Client: The target is the arsenic resistance N-acetyltransferase ArsN2 from Nitrogeniibacter aestuarii: MTTRRISALANLDEACRMLAAEGLPTEDLTGANPPAMFGLFEGEALVGAVGLEAHPPFGLLRSLVVASDHRGRGLAQALIQFIEREAAQAGIRRIYLLTTSAQGFFESVGYCVSLRETAPAAITRTAQFAGLCPASATLMMRAVD

The starting design is an 88-residue minibinder: NRLQRLLNRLSELVEKLAERGPSESDFAAAFRVAEEFLREARRERRRARRRGRDSRREDARIAQYYSLYRLHAAALEALYRRYLRRRQ

Structure prediction before any mutation:
Amino acid sequence: MTTRRISALANLDEACRMLAAEGLPTEDLTGANPPAMFGLFEGEALVGAVGLEAHPPFGLLRSLVVASDHRGRGLAQALIQFIEREAAQAGIRRIYLLTTSAQGFFESVGYCVSLRETAPAAITRTAQFAGLCPASATLMMRAVD
Amino acid sequence: NRLQRLLNRLSELVEKLAERGPSESDFAAAFRVAEEFLREARRERRRARRRGRDSRREDARIAQYYSLYRLHAAALEALYRRYLRRRQ
Repeated sequence: MTTRRISALANLDEACRMLAAEGLPTEDLTGANPPAMFGLFEGEALVGAVGLEAHPPFGLLRSLVVASDHRGRGLAQALIQFIEREAAQAGIRRIYLLTTSAQGFFESVGYCVSLRETAPAAITRTAQFAGLCPASATLMMRAVD
Repeated sequence: NRLQRLLNRLSELVEKLAERGPSESDFAAAFRVAEEFLREARRERRRARRRGRDSRREDARIAQYYSLYRLHAAALEALYRRYLRRRQ
């Protein structure tokens, strides 16, 4: 019987390969101040990942990926729900993200487009906001409680 | 590895604090584990540097453990602030 579980990642090699295959940034994941990274496993196989940069009361959701052969099964939503629970526990009241291509998906799971000028300094100073994501990326936000 | 075991223990203690009516001693136990993590992380960083080799991979692993630590420490602080407010 294959069990589904989400747990913290210390070895990021497989998650980085999965992210790179989708053209997502990986360069700061092995740097000095990475996000906290979590993996979704079926048995011992990593099938998805997500990261959280905690800047209470704010958080940045990033590095969300699901293995291409496991899509359409609600796994991305499960990873997002997990991050929202972890964020709320850590005193995060608002989660931000930047996306170029998945706005509709994030809207379907409760995120709204947010104006960049309304973003708090803790978010605008992140590497994602300052340079790793294109300036054309859409800022989205959800309140969590 | 010792950093991972300390992180697992801290996570477990934070979850228990969130689920029940915790005591001051429950918080003290969680804070002690948090402090031990920081001491162990500093020790491991010093050991890597003393070897006189490229320590980049080990530095990255310690940084990931530290990012997870910060998330749990933030949760612990939020829970403790709530606990103190309820006692007023």

How does it sit?

Consultant: Its third helix lies across the target. Binder Q64 and S67 hydrogen-bond to the backbone of target loop residues L9 and P34, respectively. Binder L68 and L71 cover a hydrophobic patch around target F38, while binder A74 and A75 meet target A90. All structures and binding effects here are computed, not measured.

Client: The first step is A78H. What happens?

Consultant: Binder A78 only grazes target Q89, A90 and G91. The mutation is expected to help. Histidine rests against A90 and G91, probably bridging a gap that alanine leaves, although binder A74 eases off A90. H78 enters the working design.

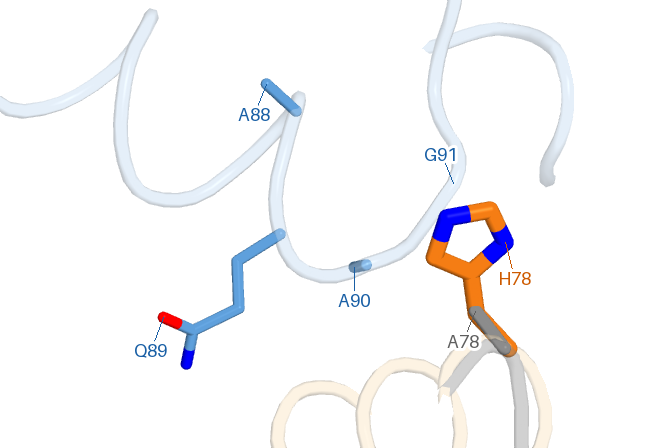
A78H beside target A88, Q89, A90 and G91, with the old side chain gray, the new one orange and target residues blue. Only one of the repeated predictions is pictured each time, with dashes for its possible hydrogen bonds; the text follows the consensus of the predictions, so the two can differ.

Client: What about R70M with A75I?

Consultant: Binder R70 brushes target N33 and P34, and A75 sits against target Q89 and A90. The pair gives a large predicted loss. The binder cannot be placed reliably, and neither mutation can be blamed separately.

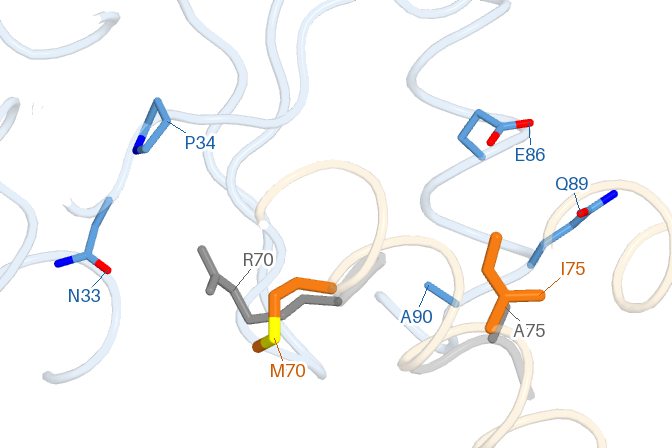
R70M and A75I with target N33, P34, E86, Q89 and A90.

Client: And Q64E?

Consultant: Besides bonding to target L9, Q64 touches target A10, L12 and M37. This is expected to hurt badly, and no dependable pose emerges. Glutamate has a similar shape but lacks the amide's hydrogen-bond donor, which the target backbone may need.

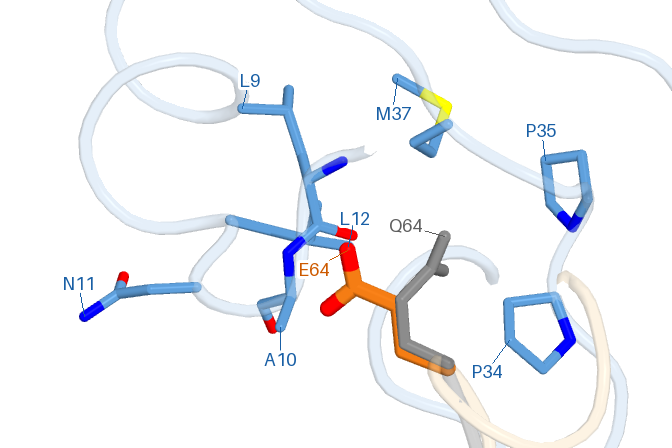
Q64E overlaid on the earlier pose, near target L9, A10, L12 and M37.

Client: How does H78I fare?

Consultant: H78 lies against target A90 and G91. Replacing it brings a large predicted loss. Isoleucine keeps A90 but loses G91, and binder S67 loses its packing with target P34, despite contacts gained elsewhere. A flat, polar ring may fit this helix end better than a branched hydrocarbon.

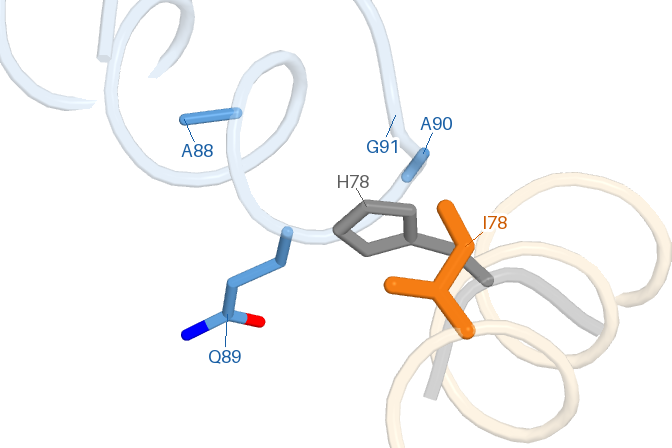
H78I with target A88, Q89, A90 and G91.

Client: What does R57A do?

Consultant: R57 forms a salt bridge with target D13. Predicted binding is about the same. Alanine makes no lasting contact, so the bridge seems to contribute little, perhaps because water competes for both charges. The working design keeps R57.

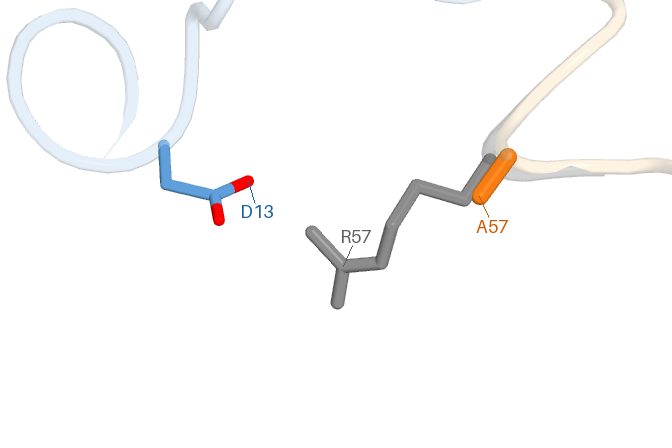
R57A with target D13.

Client: Suppose S67E is paired with A75I?

Consultant: S67 touches and hydrogen-bonds to target P34, while A75 meets target Q89 and A90. Together the mutations are expected to hurt greatly, leaving the pose uncertain. Both pairs containing A75I fare poorly, which casts suspicion on it without isolating it.

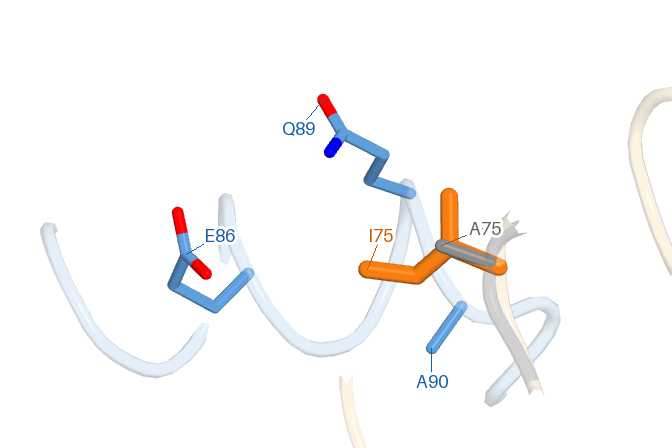
A75I overlaid on the earlier pose, near target E86, Q89 and A90.

Client: Next is R61K with L71V.

Consultant: R61 skims target A10, and L71 nestles against target F38 and L52. The result is a predicted loss. Lysine still skims A10, while valine loses F38 and reaches its other neighbours only lightly. Poorer filling of the hydrophobic patch is plausible, though the lysine could contribute.

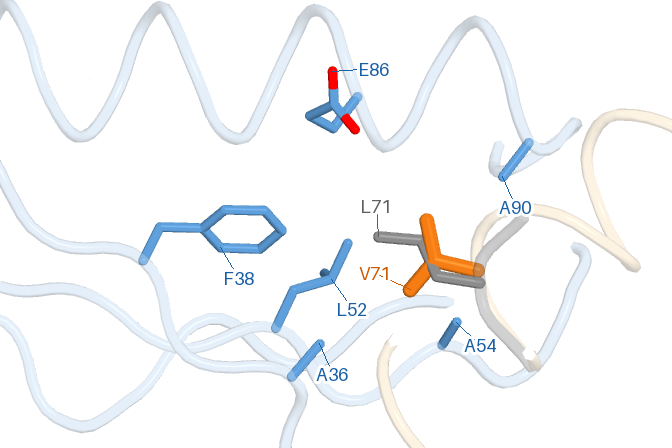
L71V among target A36, F38, L52, A54, E86 and A90.

Client: And S67K with A74R?

Consultant: S67 holds the backbone of target P34, and A74 is just within reach of target P56 and A90. The predicted loss is large, with no trustworthy placement. Two long, charged side chains may be hard to accommodate on these mostly nonpolar surfaces.

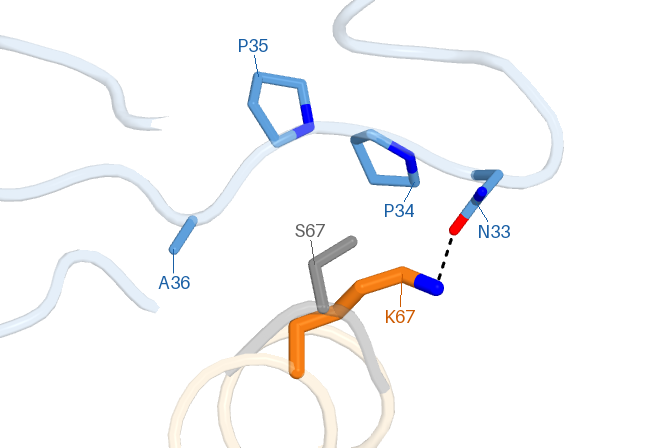
S67K beside target N33, P34, P35 and A36.

Client: What about Q64F?

Consultant: Q64 bonds to the target's L9 backbone amid A10, L12 and M37. Phenylalanine is expected to hurt severely. There is no reliable pose to inspect, but an aromatic ring, like glutamate, cannot donate the amide's hydrogen bond, suggesting a shared cause.

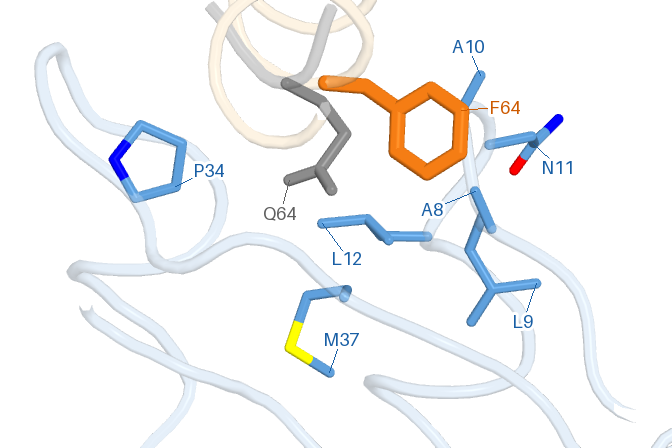
Q64F overlaid on the earlier pose, near target L9, A10, L12 and M37.

Client: How does R61I compare?

Consultant: R61 has only glancing contact with target A10. This step is a predicted gain. Isoleucine settles onto A10, and binder Q64 adds a hydrogen bond to the backbone of target P35. A compact nonpolar group probably suits A10's methyl better than a flexible, charged one. I61 joins H78 in the working design.

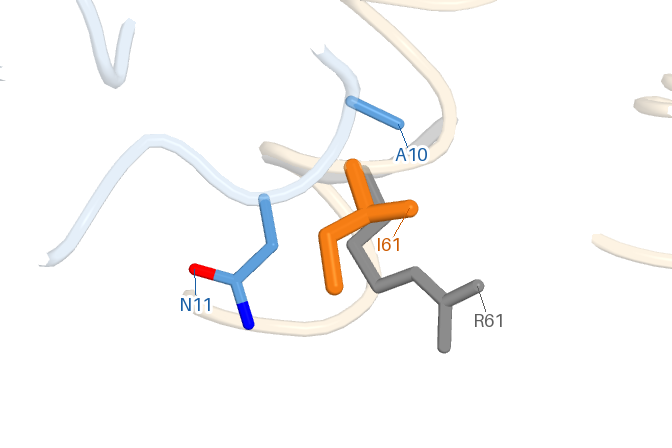
R61I beside target A10 and N11.

Client: What follows from L68F with H78A?

Consultant: L68 covers target A8, A36 and F38, and H78 meets target A90 and G91. A large predicted loss follows. Phenylalanine additionally reaches target L9 and M37, but A78 has no stable contact, and binder S67 and A75 lose some packing. Undoing the histidine's earlier gain probably matters; the phenylalanine's own effect is unresolved.

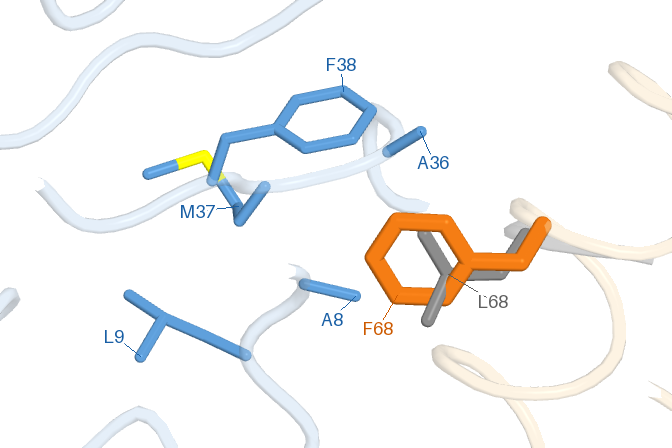
L68F among target A8, L9, A36, M37 and F38.

Client: And A75K?

Consultant: A75 rests on target Q89 and A90. The mutation is predicted to be roughly neutral. Lysine keeps both contacts, hydrogen-bonds to Q89 and forms a salt bridge with target E86. The cost of immobilizing and desolvating it may cancel those additions, and it is not carried forward.

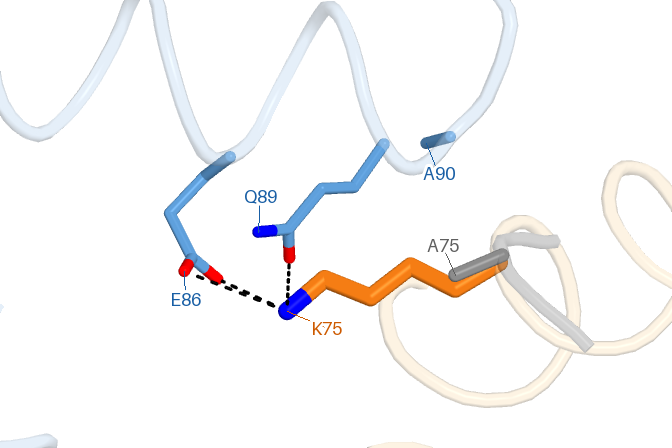
A75K with target E86, Q89 and A90.

Client: What about A74Y with A75S?

Consultant: A74 scarcely reaches target P56 and A90, while A75 contacts target Q89 and A90. The pair is expected to help. Tyrosine spreads over target A54, P56 and A90, and serine retains only Q89. The ring's coverage of nonpolar surface is a likely reason, but the two effects are not separated. Both enter the working design.

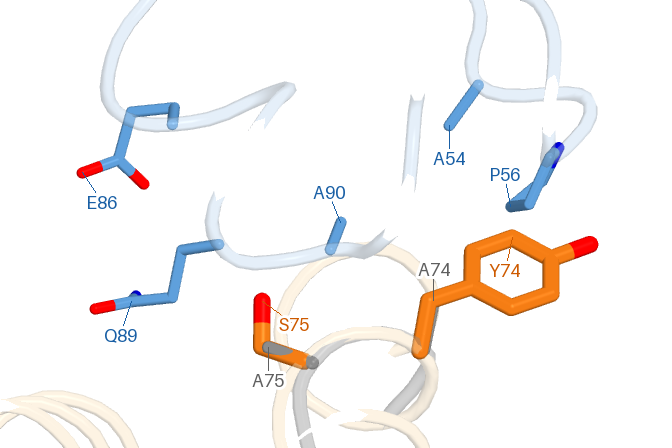
A74Y and A75S with target A54, P56, E86, Q89 and A90.

Client: What does H72R do?

Consultant: H72 has no persistent partner on the target. Predicted binding hardly moves. Arginine forms a salt bridge with target E86, and binder Q64 picks up target L12. As with K75, pairing with E86 may only repay the cost of displacing water. H72 stays.

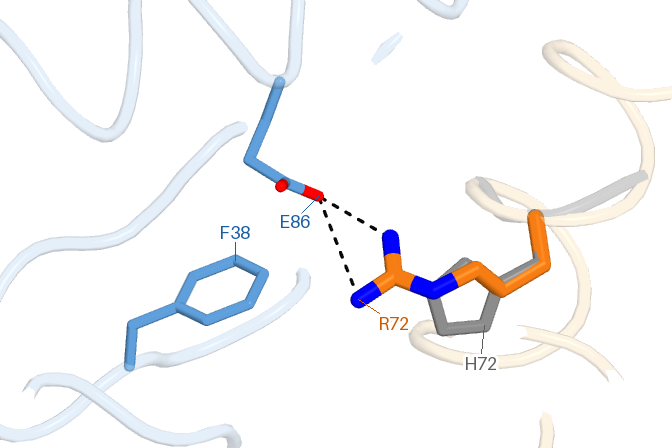
H72R near target F38 and E86.

Client: And H72R together with S25E?

Consultant: Neither H72 nor S25, on the binder's second helix, steadily touches the target. Little change is expected. E25 makes no lasting contact, and R72 again pairs with target E86. Binder Q64 gains target L12 and P34 but loses its bond to L9, a shift with no obvious explanation. Neither mutation is kept.

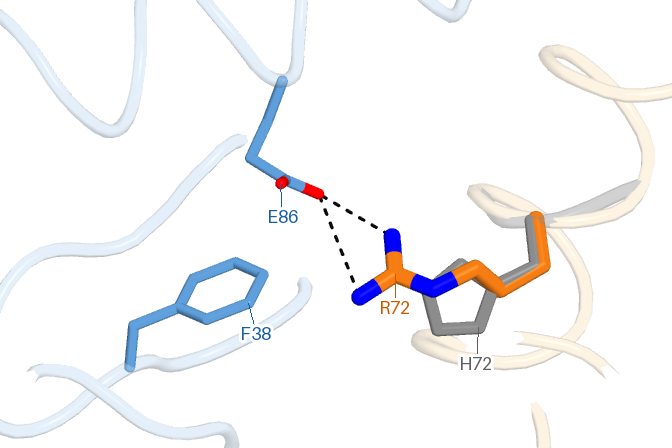
H72R with target F38 and E86.

Client: How about Y65I with S67Y?

Consultant: Y65 leans on target A10, and S67 bonds to the backbone of target P34. These mutations are expected to hurt substantially. I65 keeps A10, while Y67 lies along target P34, P35 and A36 without the hydrogen bond. Binder A60, A63 and Q64 lose target T30, P34 and M37, respectively. The bulky ring may displace the helix, though I65 could share the blame.

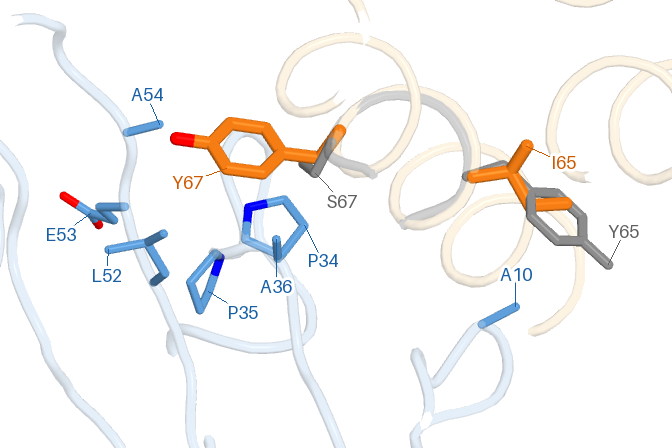
Y65I and S67Y with target A10, P34, P35, A36 and L52.

Client: Which design comes out best overall?

Consultant: The one carrying R61I, A74Y, A75S and A78H, a large predicted gain over the start: NRLQRLLNRLSELVEKLAERGPSESDFAAAFRVAEEFLREARRERRRARRRGRDSRREDAIIAQYYSLYRLHAYSLEHLYRRYLRRRQ

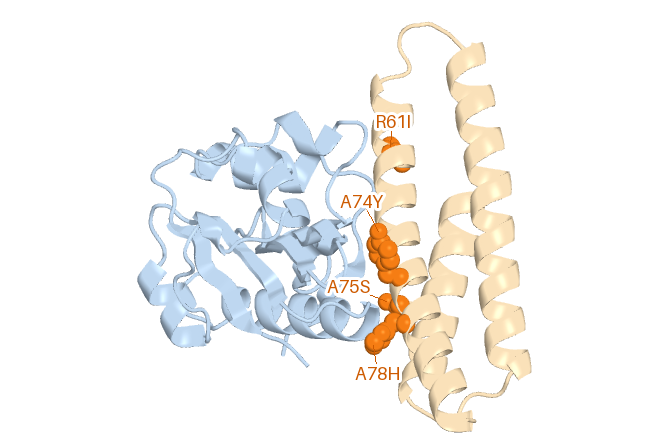
The final complex, with the target pale blue, the binder pale orange and side chains that differ from the start as orange spheres.

Client: So what does this target want from a binder?

Consultant: The predictions favor a helix combining backbone hydrogen bonds with close nonpolar packing. At binder position 64 they favor glutamine, whose amide bonds to target L9 and P35, and at 67 a small serine for target P34. Leucines at 68 and 71 cover the patch around target F38. Further along, they favor tyrosine at 74 over target A54, P56 and A90, together with serine at 75, and histidine at 78 against target A90 and G91. Isoleucine is favored at 61, although its contact with target A10 is not a steady feature of the final model.

They argue against glutamate or phenylalanine at 64 and isoleucine at 78. With less certainty, because those mutations come in pairs, they also discourage large or charged residues at 67, valine at 71 and isoleucine at 75. Salt bridges to target D13 or E86 make little predicted difference.